# Binder design notes: an insect lipocalin-type protein

## The target

The target is a lipocalin/cytosolic fatty-acid binding domain-containing protein from Phasmatodea, the stick and leaf insects. Proteins of this family are typically small beta barrels, many of which carry greasy small molecules. The binder is a minibinder of 70 residues. Structures and outcomes here are computed alike: the labels rest on predicted interface scores, and no affinity was measured.

Target sequence: MCPYLCGEGFQGLWYELRRQPNAFEPDSVCVTGDVAVTPQGGLTIVNRWYNTVSSQHVLLNGVLRRANNDSQDGRLIVKFTNTNTDVEYSVLGTDYDNYLVVWSCWASSVVNGVPQYTGYSWVLGRNKVLSQEALDAVSSIETSHNIDRTLYEDTRHDNCPINSST

Starting binder, the first baseline: GINLEEYLDENGEIMPKASEEMKKELRKELQKRLTENLGIEMDAEKLKDSQLAKMIRSYLEVMKEFLENN

Predicted structure:
């Protein structure tokens, strides 16, 4: 786990490179997150993707804060604009300059009246392709956290439609 | 609001007898729910009828998985 999540280290563009399939970004390609530091020292994120069903570019804005002010773990709370709920994400590891591994856990079903939770992981990069060194680091993080790597699908970034809403 | 499921047939498509006015209201409701529940910004008025049906199904699946409070 990244014990000291550096807010300024996160800023800038991240490409989603692969994800475990989830309901949060159905039919999405060309997925990015752009992190900025506010004048108050907080973090914002602008997620963008192209939805292949709607044939539209999609926007999702959020504000990030640490889940625990005394925590040195990678847990973050994201409040998405216009929603009433917070979403918890964990940064499982990053070198800030190349790769970022993120995880989140959601209630996904009820079995015999008991809520079941499913974890979802994402791998992001500063570039669309990771070096072998970065891939090895990501693999080590996934293994140490028991991430089922067989569930990943690659996020498409070739031939991305140009955003015409200039 | 409108109950989105009532306007989908057994195959998950918009029922053939849905009026153009009803489809316009479905687009408005989908837009509203995407923004208010998921924070997603897109233009539902630009959806073709087939896209509208698919986006409604996608939204309903998300809300099924997103409901953490029973």
């Amino acid at each position: 786990m990244c014990p000291y999540l550096c807010g300024e280290g996160f800023q800038g563009l991240w490409y989603e490179l692969r994800r475990q399939p989830n309901a949060f970004e159905p039919d999405s390609v060309c997925v990015t997150g752009d992190v900025a530091v506010t004048p108050q020292g907080g973090l914002t994120i602008v997620n963008r993707w192209y939805n292949t069903v709607s044939s539209q570019h999609v926007l999702l804005n959020g504000v990030l804060r640490r889940a625990n002010n005394d925590s040195q773990d990678g847990r973050l709370i994201v409040k998405f604009t216009n929603t009433n709920t917070d979403v918890e994400y964990s940064v499982l590891g990053t070198d800030y300059d190349n790769y970022l591994v993120v995880w989140s856990c959601w209630a996904s079903s009820v079995v015999n009246g008991v809520p079941q939770y499913t974890g979802y992981s994402w791998v992001l990069g500063r570039n669309k392709v990771l070096s072998q060194e970065a891939l090895d680091a990501v693999s080590s993080i996934e293994t140490s956290h028991n991430i089922d790597r067989t569930l990943y699908e690659d996020t498409r970034h070739d031939n991305c439609p140009i955003n015409s809403s200039t | 609001g409108i109950n989105l499921e009532e306007y989908l047939d057994e195959n998950g498509e918009i029922m053939p007898k849905a009026s153009e006015e009803m489809k316009k209201e479905l687009r408005k409701e989908l837009q509203k729910r995407l923004t208010e529940n998921l924070g997603i910004e897109m233009d539902a008025e630009k959806l073709k009828d087939s896209q509208l049906a698919k986006m409604i199904r996608s939204y309903l699946e998300v809300m099924k998985e997103f409901l953490e409070n029973n």

## The site and the starting interface

The site combined strands and loops of the target. Trp49, Val58, Leu60 and Trp106 offered nonpolar surface on the strands, with Gln56 and Asn61 as polar neighbours. The loops added Ala23, Phe24, Pro26 and the negatively charged Asp27, along with a polar stretch around Asn82.

The starting binder met this surface with the end of helix 1, the loop after it, and helix 2. In the loop, Ile40 lay against the target's Trp49 and Val58, and Glu41 paired backbone to backbone with Leu59. On helix 2, Gln51 hydrogen-bonded to the backbone of Val53, while Phe66 rested on Trp106.

## The binder's loop and helix 2

The first variant combined three edits: threonine in place of Asp43, proline in place of Lys46, and aspartate in place of Glu65. It scored far below the baseline, which stayed as it was. Before the edits, the backbone of Asp43 hydrogen-bonded to the target's Gln56, Lys46 touched Gln56 lightly, and Glu65 lay on Ala23 and hydrogen-bonded to Tyr120. Afterwards the model settled on no reliable placement for the binder. Proline's rigid ring may have disturbed the loop, but the edits came together and none can be singled out.

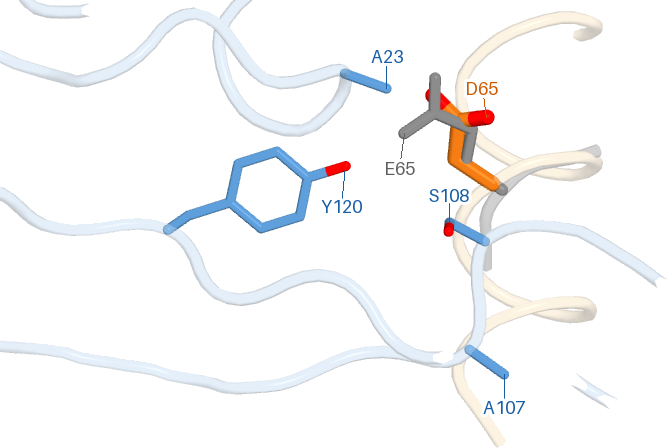
Close-up of aspartate in place of Glu65, laid onto the earlier design's pose, with the old side chain in gray, the new one in orange and the target's Ala23, Ala107, Ser108 and Tyr120 in blue. In every panel, a dashed line is a polar contact in that particular model; only those that persist from model to model count as bonds in the text.

The next variant carried leucine in place of Ile40, in the loop. It was expected to be a stronger binder than the baseline, and the edit was carried forward. Ile40 had rested on the target's Trp49 and Val58; Leu40 held both and added Leu60. The two side chains are equally greasy and equal in size, so the gain probably came from the different branching, which let leucine touch more of the nonpolar patch.

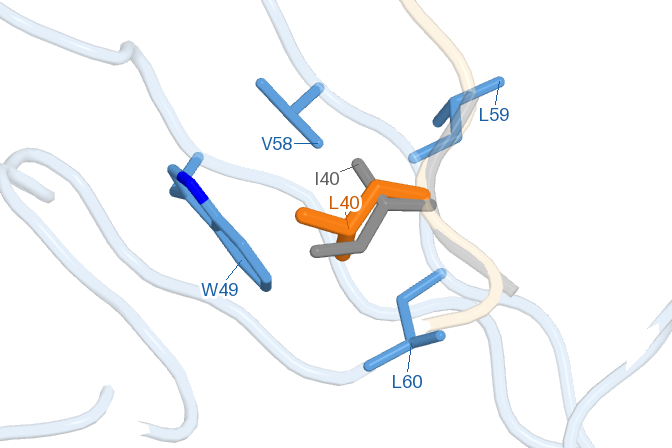
Close-up of leucine in place of Ile40, with the target's Trp49, Val58, Leu59 and Leu60.

On helix 2, arginine in place of Ser58 was tried next. This edit was predicted to boost binding, and it joined the baseline. Ser58 had made only slight contact with the target's Pro26 and Asp27. Arg58 lay against Pro26 and formed a salt bridge with Asp27. The likely reason is charge: a long, positive side chain could reach a negative residue that serine had left unanswered.

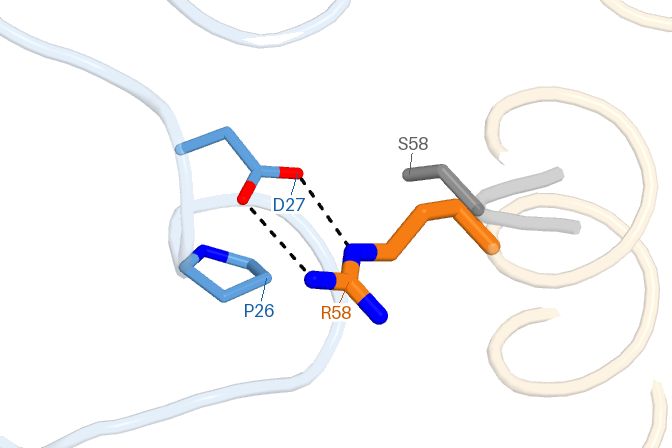
Close-up of arginine in place of Ser58, with the target's Pro26 and Asp27.

Attention then moved to the loop, with tyrosine in place of Glu41. The variant was far less likely to bind, by the model, and the edit was dropped. In the baseline, Glu41 paired backbone to backbone with the target's Leu59, lay against that residue, and hydrogen-bonded to Asn61. With Tyr41 no dependable pose remained. Tyrosine is bulkier than glutamate and carries no negative charge, and either difference could have mattered.

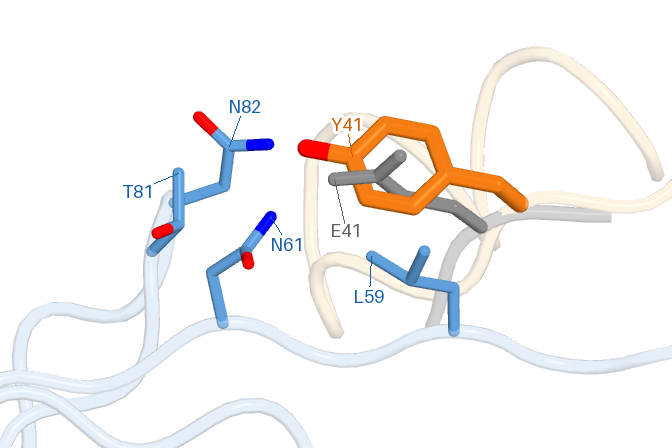
Close-up of tyrosine in place of Glu41, with the target's Leu59, Asn61, Thr81 and Asn82.

Another variant joined serine in place of Asp43, arginine in place of Lys54, and lysine in place of Phe66. Together they were predicted to destabilize the complex severely, and the baseline was kept. Asp43 had supplied its backbone hydrogen bond to Gln56, Lys54 had rested on Val53, and Phe66 had covered the target's Phe24 and Trp106. The model then lost confidence in the docking altogether. A charged lysine suits an aromatic, nonpolar patch poorly, which may have contributed, though the trial cannot separate the three edits.

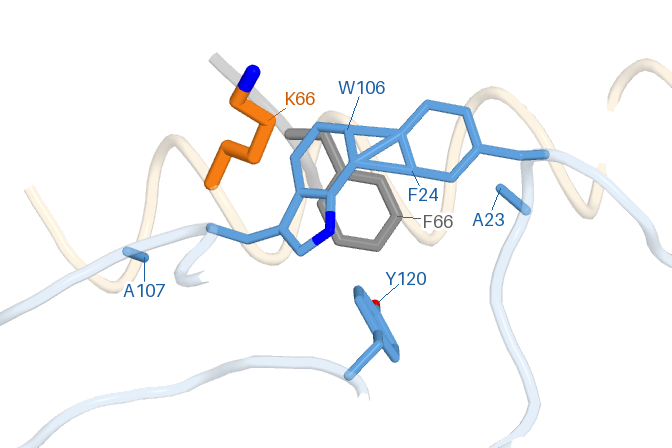
Close-up of lysine in place of Phe66, with the target's Ala23, Phe24, Trp106, Ala107 and Tyr120.

## Helix 1, the loop and the Phe24 patch

Near the end of helix 1, arginine in place of Glu36 came next. It scored level with the baseline, which was left unchanged. Glu36 had only grazed the target's Asn82, Thr83 and Asn84, and Arg36 grazed the first two. These neighbours are polar but uncharged, so reversing the charge probably had little to act on.

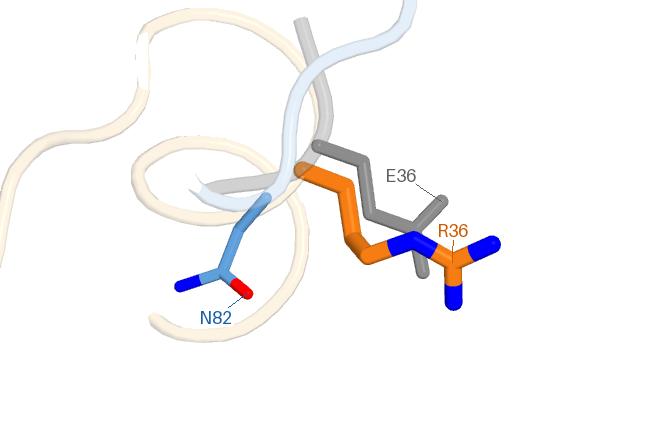
Close-up of arginine in place of Glu36, with the target's Asn82.

Three edits followed together: lysine in place of Leu40, isoleucine in place of Met55, and leucine in place of Phe66. The variant was expected to be a weaker binder, and none of them was retained. Lys40 gained a hydrogen bond to the backbone of the target's Phe24 and lay on Phe24, Trp49 and Val58, but it gave up Leu60. Ile55 still rested on Val53 and Ser54, as Met55 had. Leu66 kept Trp106 and lost Phe24. Placing a charge among nonpolar residues may have cost more than the new hydrogen bond returned, although the other edits could share the blame.

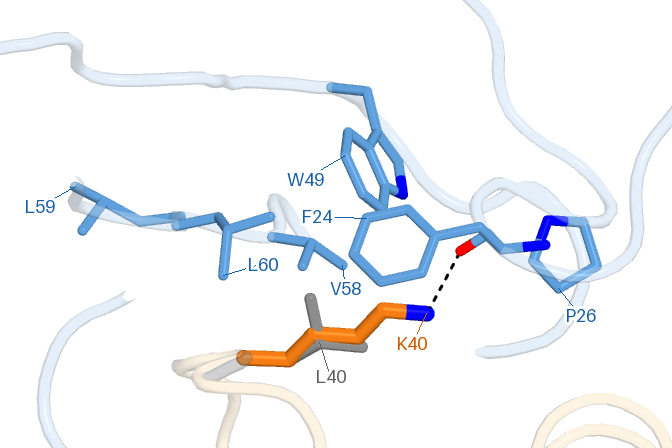
Close-up of lysine in place of Leu40, with the target's Phe24, Pro26, Trp49, Val58, Leu59 and Leu60.

A further variant put lysine in place of Arg58, glutamine in place of Glu65, and methionine in place of Phe66. Predicted binding was essentially unchanged, and the baseline stood. Lys58 preserved the salt bridge with the target's Asp27 but not the contact with Pro26. Gln65 made the same light contacts as Glu65, with Ala23, Ala107 and Ser108. Met66 stayed on Phe24 and left Trp106, while the unedited Leu38 came away from Phe24. Keeping a positive charge at position 58 probably helped to limit any loss.

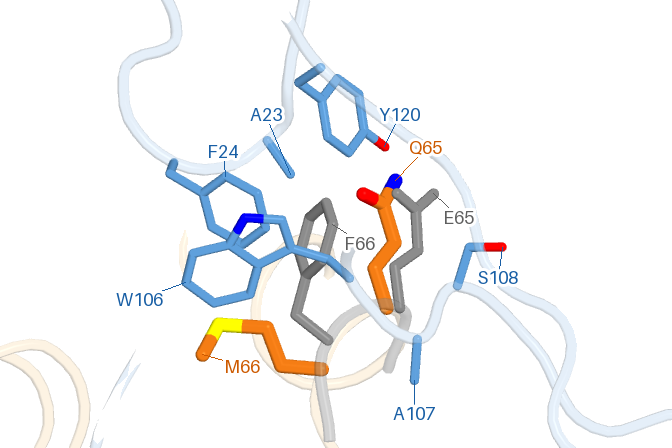
Close-up of methionine in place of Phe66 and glutamine in place of Glu65, with the target's Ala23, Phe24, Trp106, Ala107, Ser108 and Tyr120.

Position 41 was revisited with methionine in place of Glu41. The variant scored far below the baseline and was set aside. The contacts at stake were again those with the target's Leu59 and Asn61, and again no trustworthy pose emerged. Methionine is closer to glutamate in size than tyrosine is, so the shared loss of the negative charge is the simpler explanation for both results.

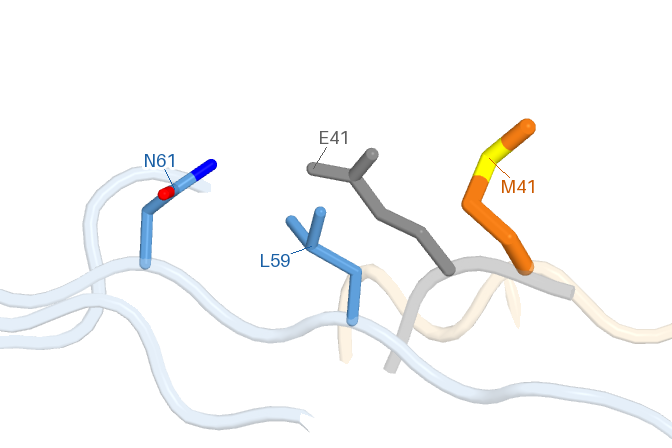
Close-up of methionine in place of Glu41, with the target's Leu59 and Asn61.

Where helix 1 ends, serine was placed at position 38 in place of Leu38. The edit was predicted to diminish binding and was not carried forward. Leu38 had rested on the target's Phe24, whereas Ser38 made only faint contact with Leu60 and Thr83. Serine is small and polar, and probably could not replace leucine's nonpolar cover over the aromatic ring.

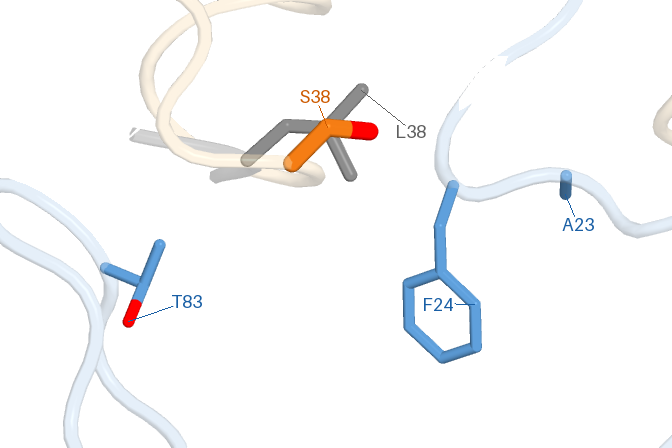
Close-up of serine in place of Leu38, with the target's Ala23, Phe24 and Thr83.

## Gln56 and the end of helix 2

This variant brought together serine in place of Lys46, isoleucine in place of Phe66, and phenylalanine in place of Leu67. It was more likely to bind, by the model, and all three edits entered the baseline. Ser46 hydrogen-bonded to the target's Gln56, which Lys46 had only brushed. Ile66 still covered Phe24 and Trp106. Phe67 gave up Leu67's contact with Ala107 for a light touch on Thr85. The new polar contact at Gln56 may have helped, but the result belongs to the set.

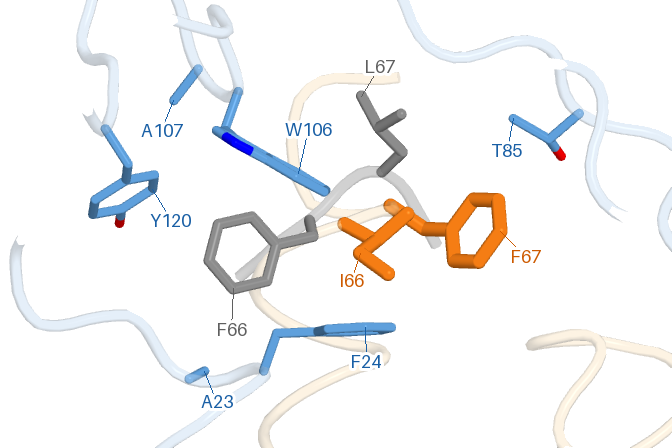
Close-up of isoleucine in place of Phe66 and phenylalanine in place of Leu67, with the target's Ala23, Phe24, Thr85, Trp106, Ala107 and Tyr120.

The loop position was then tested alone, with tryptophan in place of Ser46. The complex was predicted to be strongly destabilized, and Ser46 stayed. The hydrogen bond to the target's Gln56 disappeared, leaving a marginal contact. Lys46 had lacked that bond too without such a collapse, so tryptophan's bulk is a likelier cause than the missing bond alone.

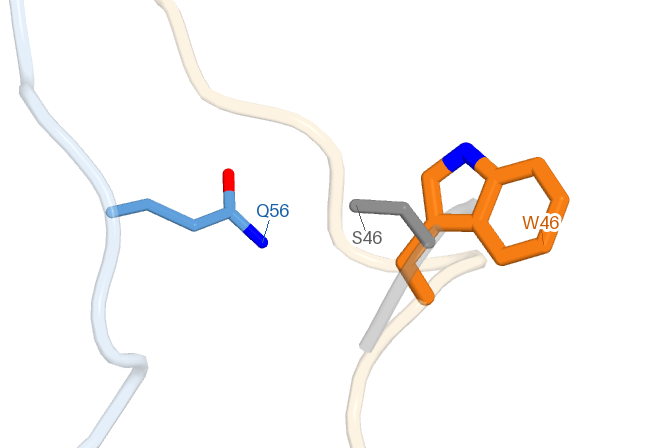
Close-up of tryptophan in place of Ser46, with the target's Gln56.

Elsewhere on helix 2, lysine in place of Arg57 was modelled. It scored about the same as the baseline, and Arg57 was kept. Neither side chain held a lasting contact with the target, and both are positively charged, which fits the flat result. Ile66 did lose its contact with Trp106, a shift the edit does not obviously explain.

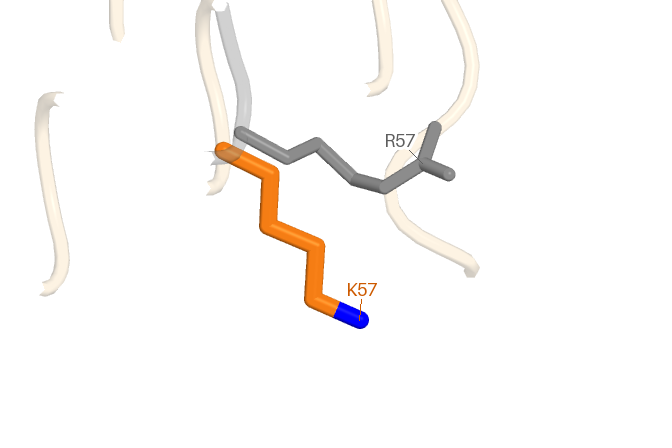
Close-up of lysine in place of Arg57, with no target residue close enough to be drawn.

## From helix 1 across to helix 2

One variant spanned the interface, with proline in place of Leu38, isoleucine in place of Leu40, and methionine in place of Val62. It was predicted to bind about as well as the baseline, so nothing was adopted. Pro38 lay on the target's Phe80. Ile40 kept Trp49 and Leu60 but lost Val58, and Met62 kept Phe24 but lost Ala23. Nearby, Met55 gained Asn51, Ile66 gained Ala23 and Phe67 gained Phe24, while Glu41 and Glu65 lost their hydrogen bonds to Asn61 and Tyr120. All three replacements were nonpolar, which may be why gains and losses roughly balanced.

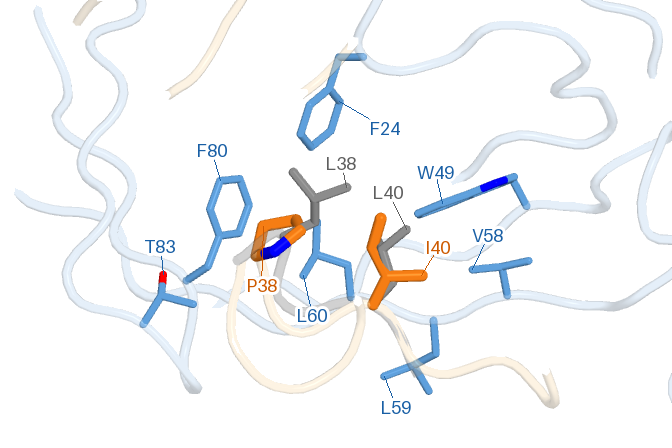
Close-up of isoleucine in place of Leu40 and proline in place of Leu38, with the target's Phe24, Trp49, Val58, Leu59, Leu60, Phe80 and Thr83.

Another wide-ranging variant had histidine in place of Leu38, glutamate in place of Arg58, and asparagine in place of Glu65. It was expected to be a much weaker binder, and the baseline was unchanged. Glu58 put a negative charge close to the target's Asp27, where Arg58 had formed a salt bridge. Asn65 lost Ala23 and the hydrogen bond to Tyr120, and His38 made only passing contact with Leu60 and Thr83. Val62 and Ile66 also came off Phe24. Repulsion between like charges probably contributed, in a share the trial cannot fix.

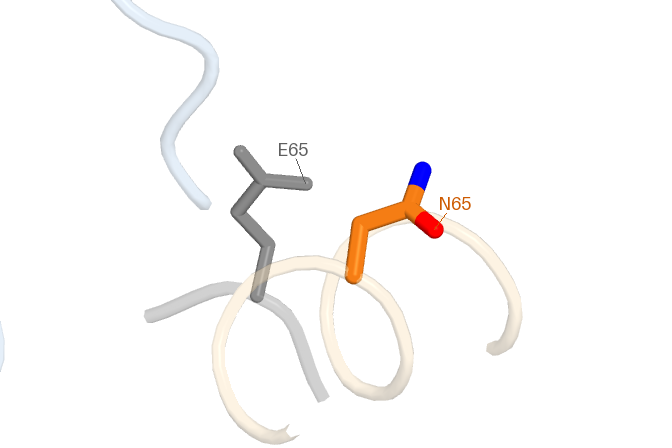
Close-up of asparagine in place of Glu65, with the old binder laid onto the new pose and no target residue close enough to be drawn.

At position 66, phenylalanine was put in place of Ile66. The variant scored above the baseline and replaced it. Ile66 had rested on the target's Phe24 and Trp106; Phe66 gave up Phe24 but covered Asn22, Ala23, Trp106 and Tyr120. At the binder's end, Asn69 gained a hydrogen bond to the backbone of Ser108, and Asn70 one to the backbone of Ala107. The larger aromatic side chain probably offered more nonpolar cover.

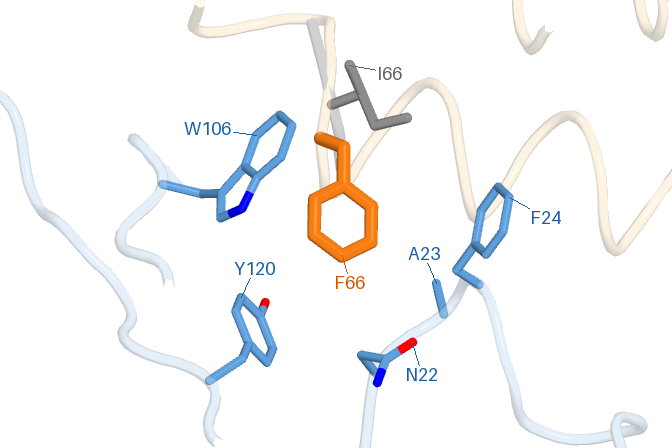
Close-up of phenylalanine in place of Ile66, with the target's Asn22, Ala23, Phe24, Trp106 and Tyr120.

## The finished complex

That last variant was the best design overall, and it scored far above the starting binder. It differed from the start by Leu40, Ser46, Arg58 and Phe67; position 66 had returned to its original phenylalanine.

Final binder: GINLEEYLDENGEIMPKASEEMKKELRKELQKRLTENLGLEMDAESLKDSQLAKMIRRYLEVMKEFFENN

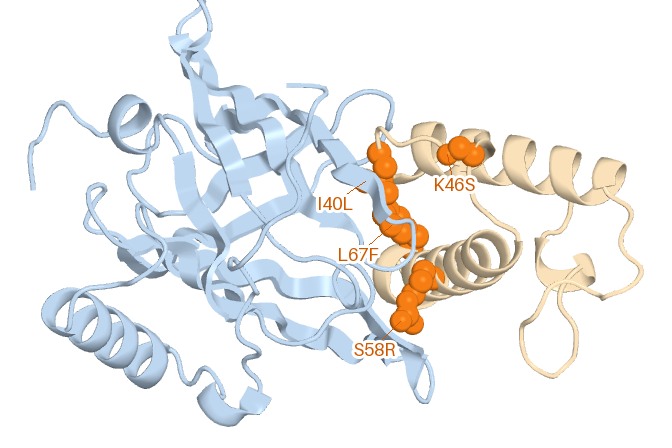
The whole final complex, with the target in pale blue, the binder in pale orange and the side chains that differ from the start as orange spheres.

## What this target wants from a binder

The predictions favored a nonpolar side chain at position 40, over the target's Trp49, Val58 and Leu60. Leucine beat isoleucine when tested alone, while lysine appeared only in a weaker combination. Position 38 also favored a nonpolar residue: serine alone lowered the score, and proline was tolerated in a mixed variant.

At position 58 they favored a positive charge facing Asp27. Arginine was the tested gain, lysine held level in company, and glutamate is best avoided, though it was tried only alongside other edits.

Glutamate at position 41 is worth keeping, since both single replacements failed badly in the model. Its bond to Asn61 cannot be the whole reason, because a variant without that bond held level. Position 46 favored a small polar serine over bulky tryptophan.

Position 66 favored a large nonpolar side chain, with phenylalanine ahead of isoleucine in the direct comparison. Lysine there belonged to a failed combination. The evidence for keeping Asp43 and Glu65 is softer, because their replacements were never tested alone, and glutamine at 65 was tolerated. The separate value of Phe67 also remains open.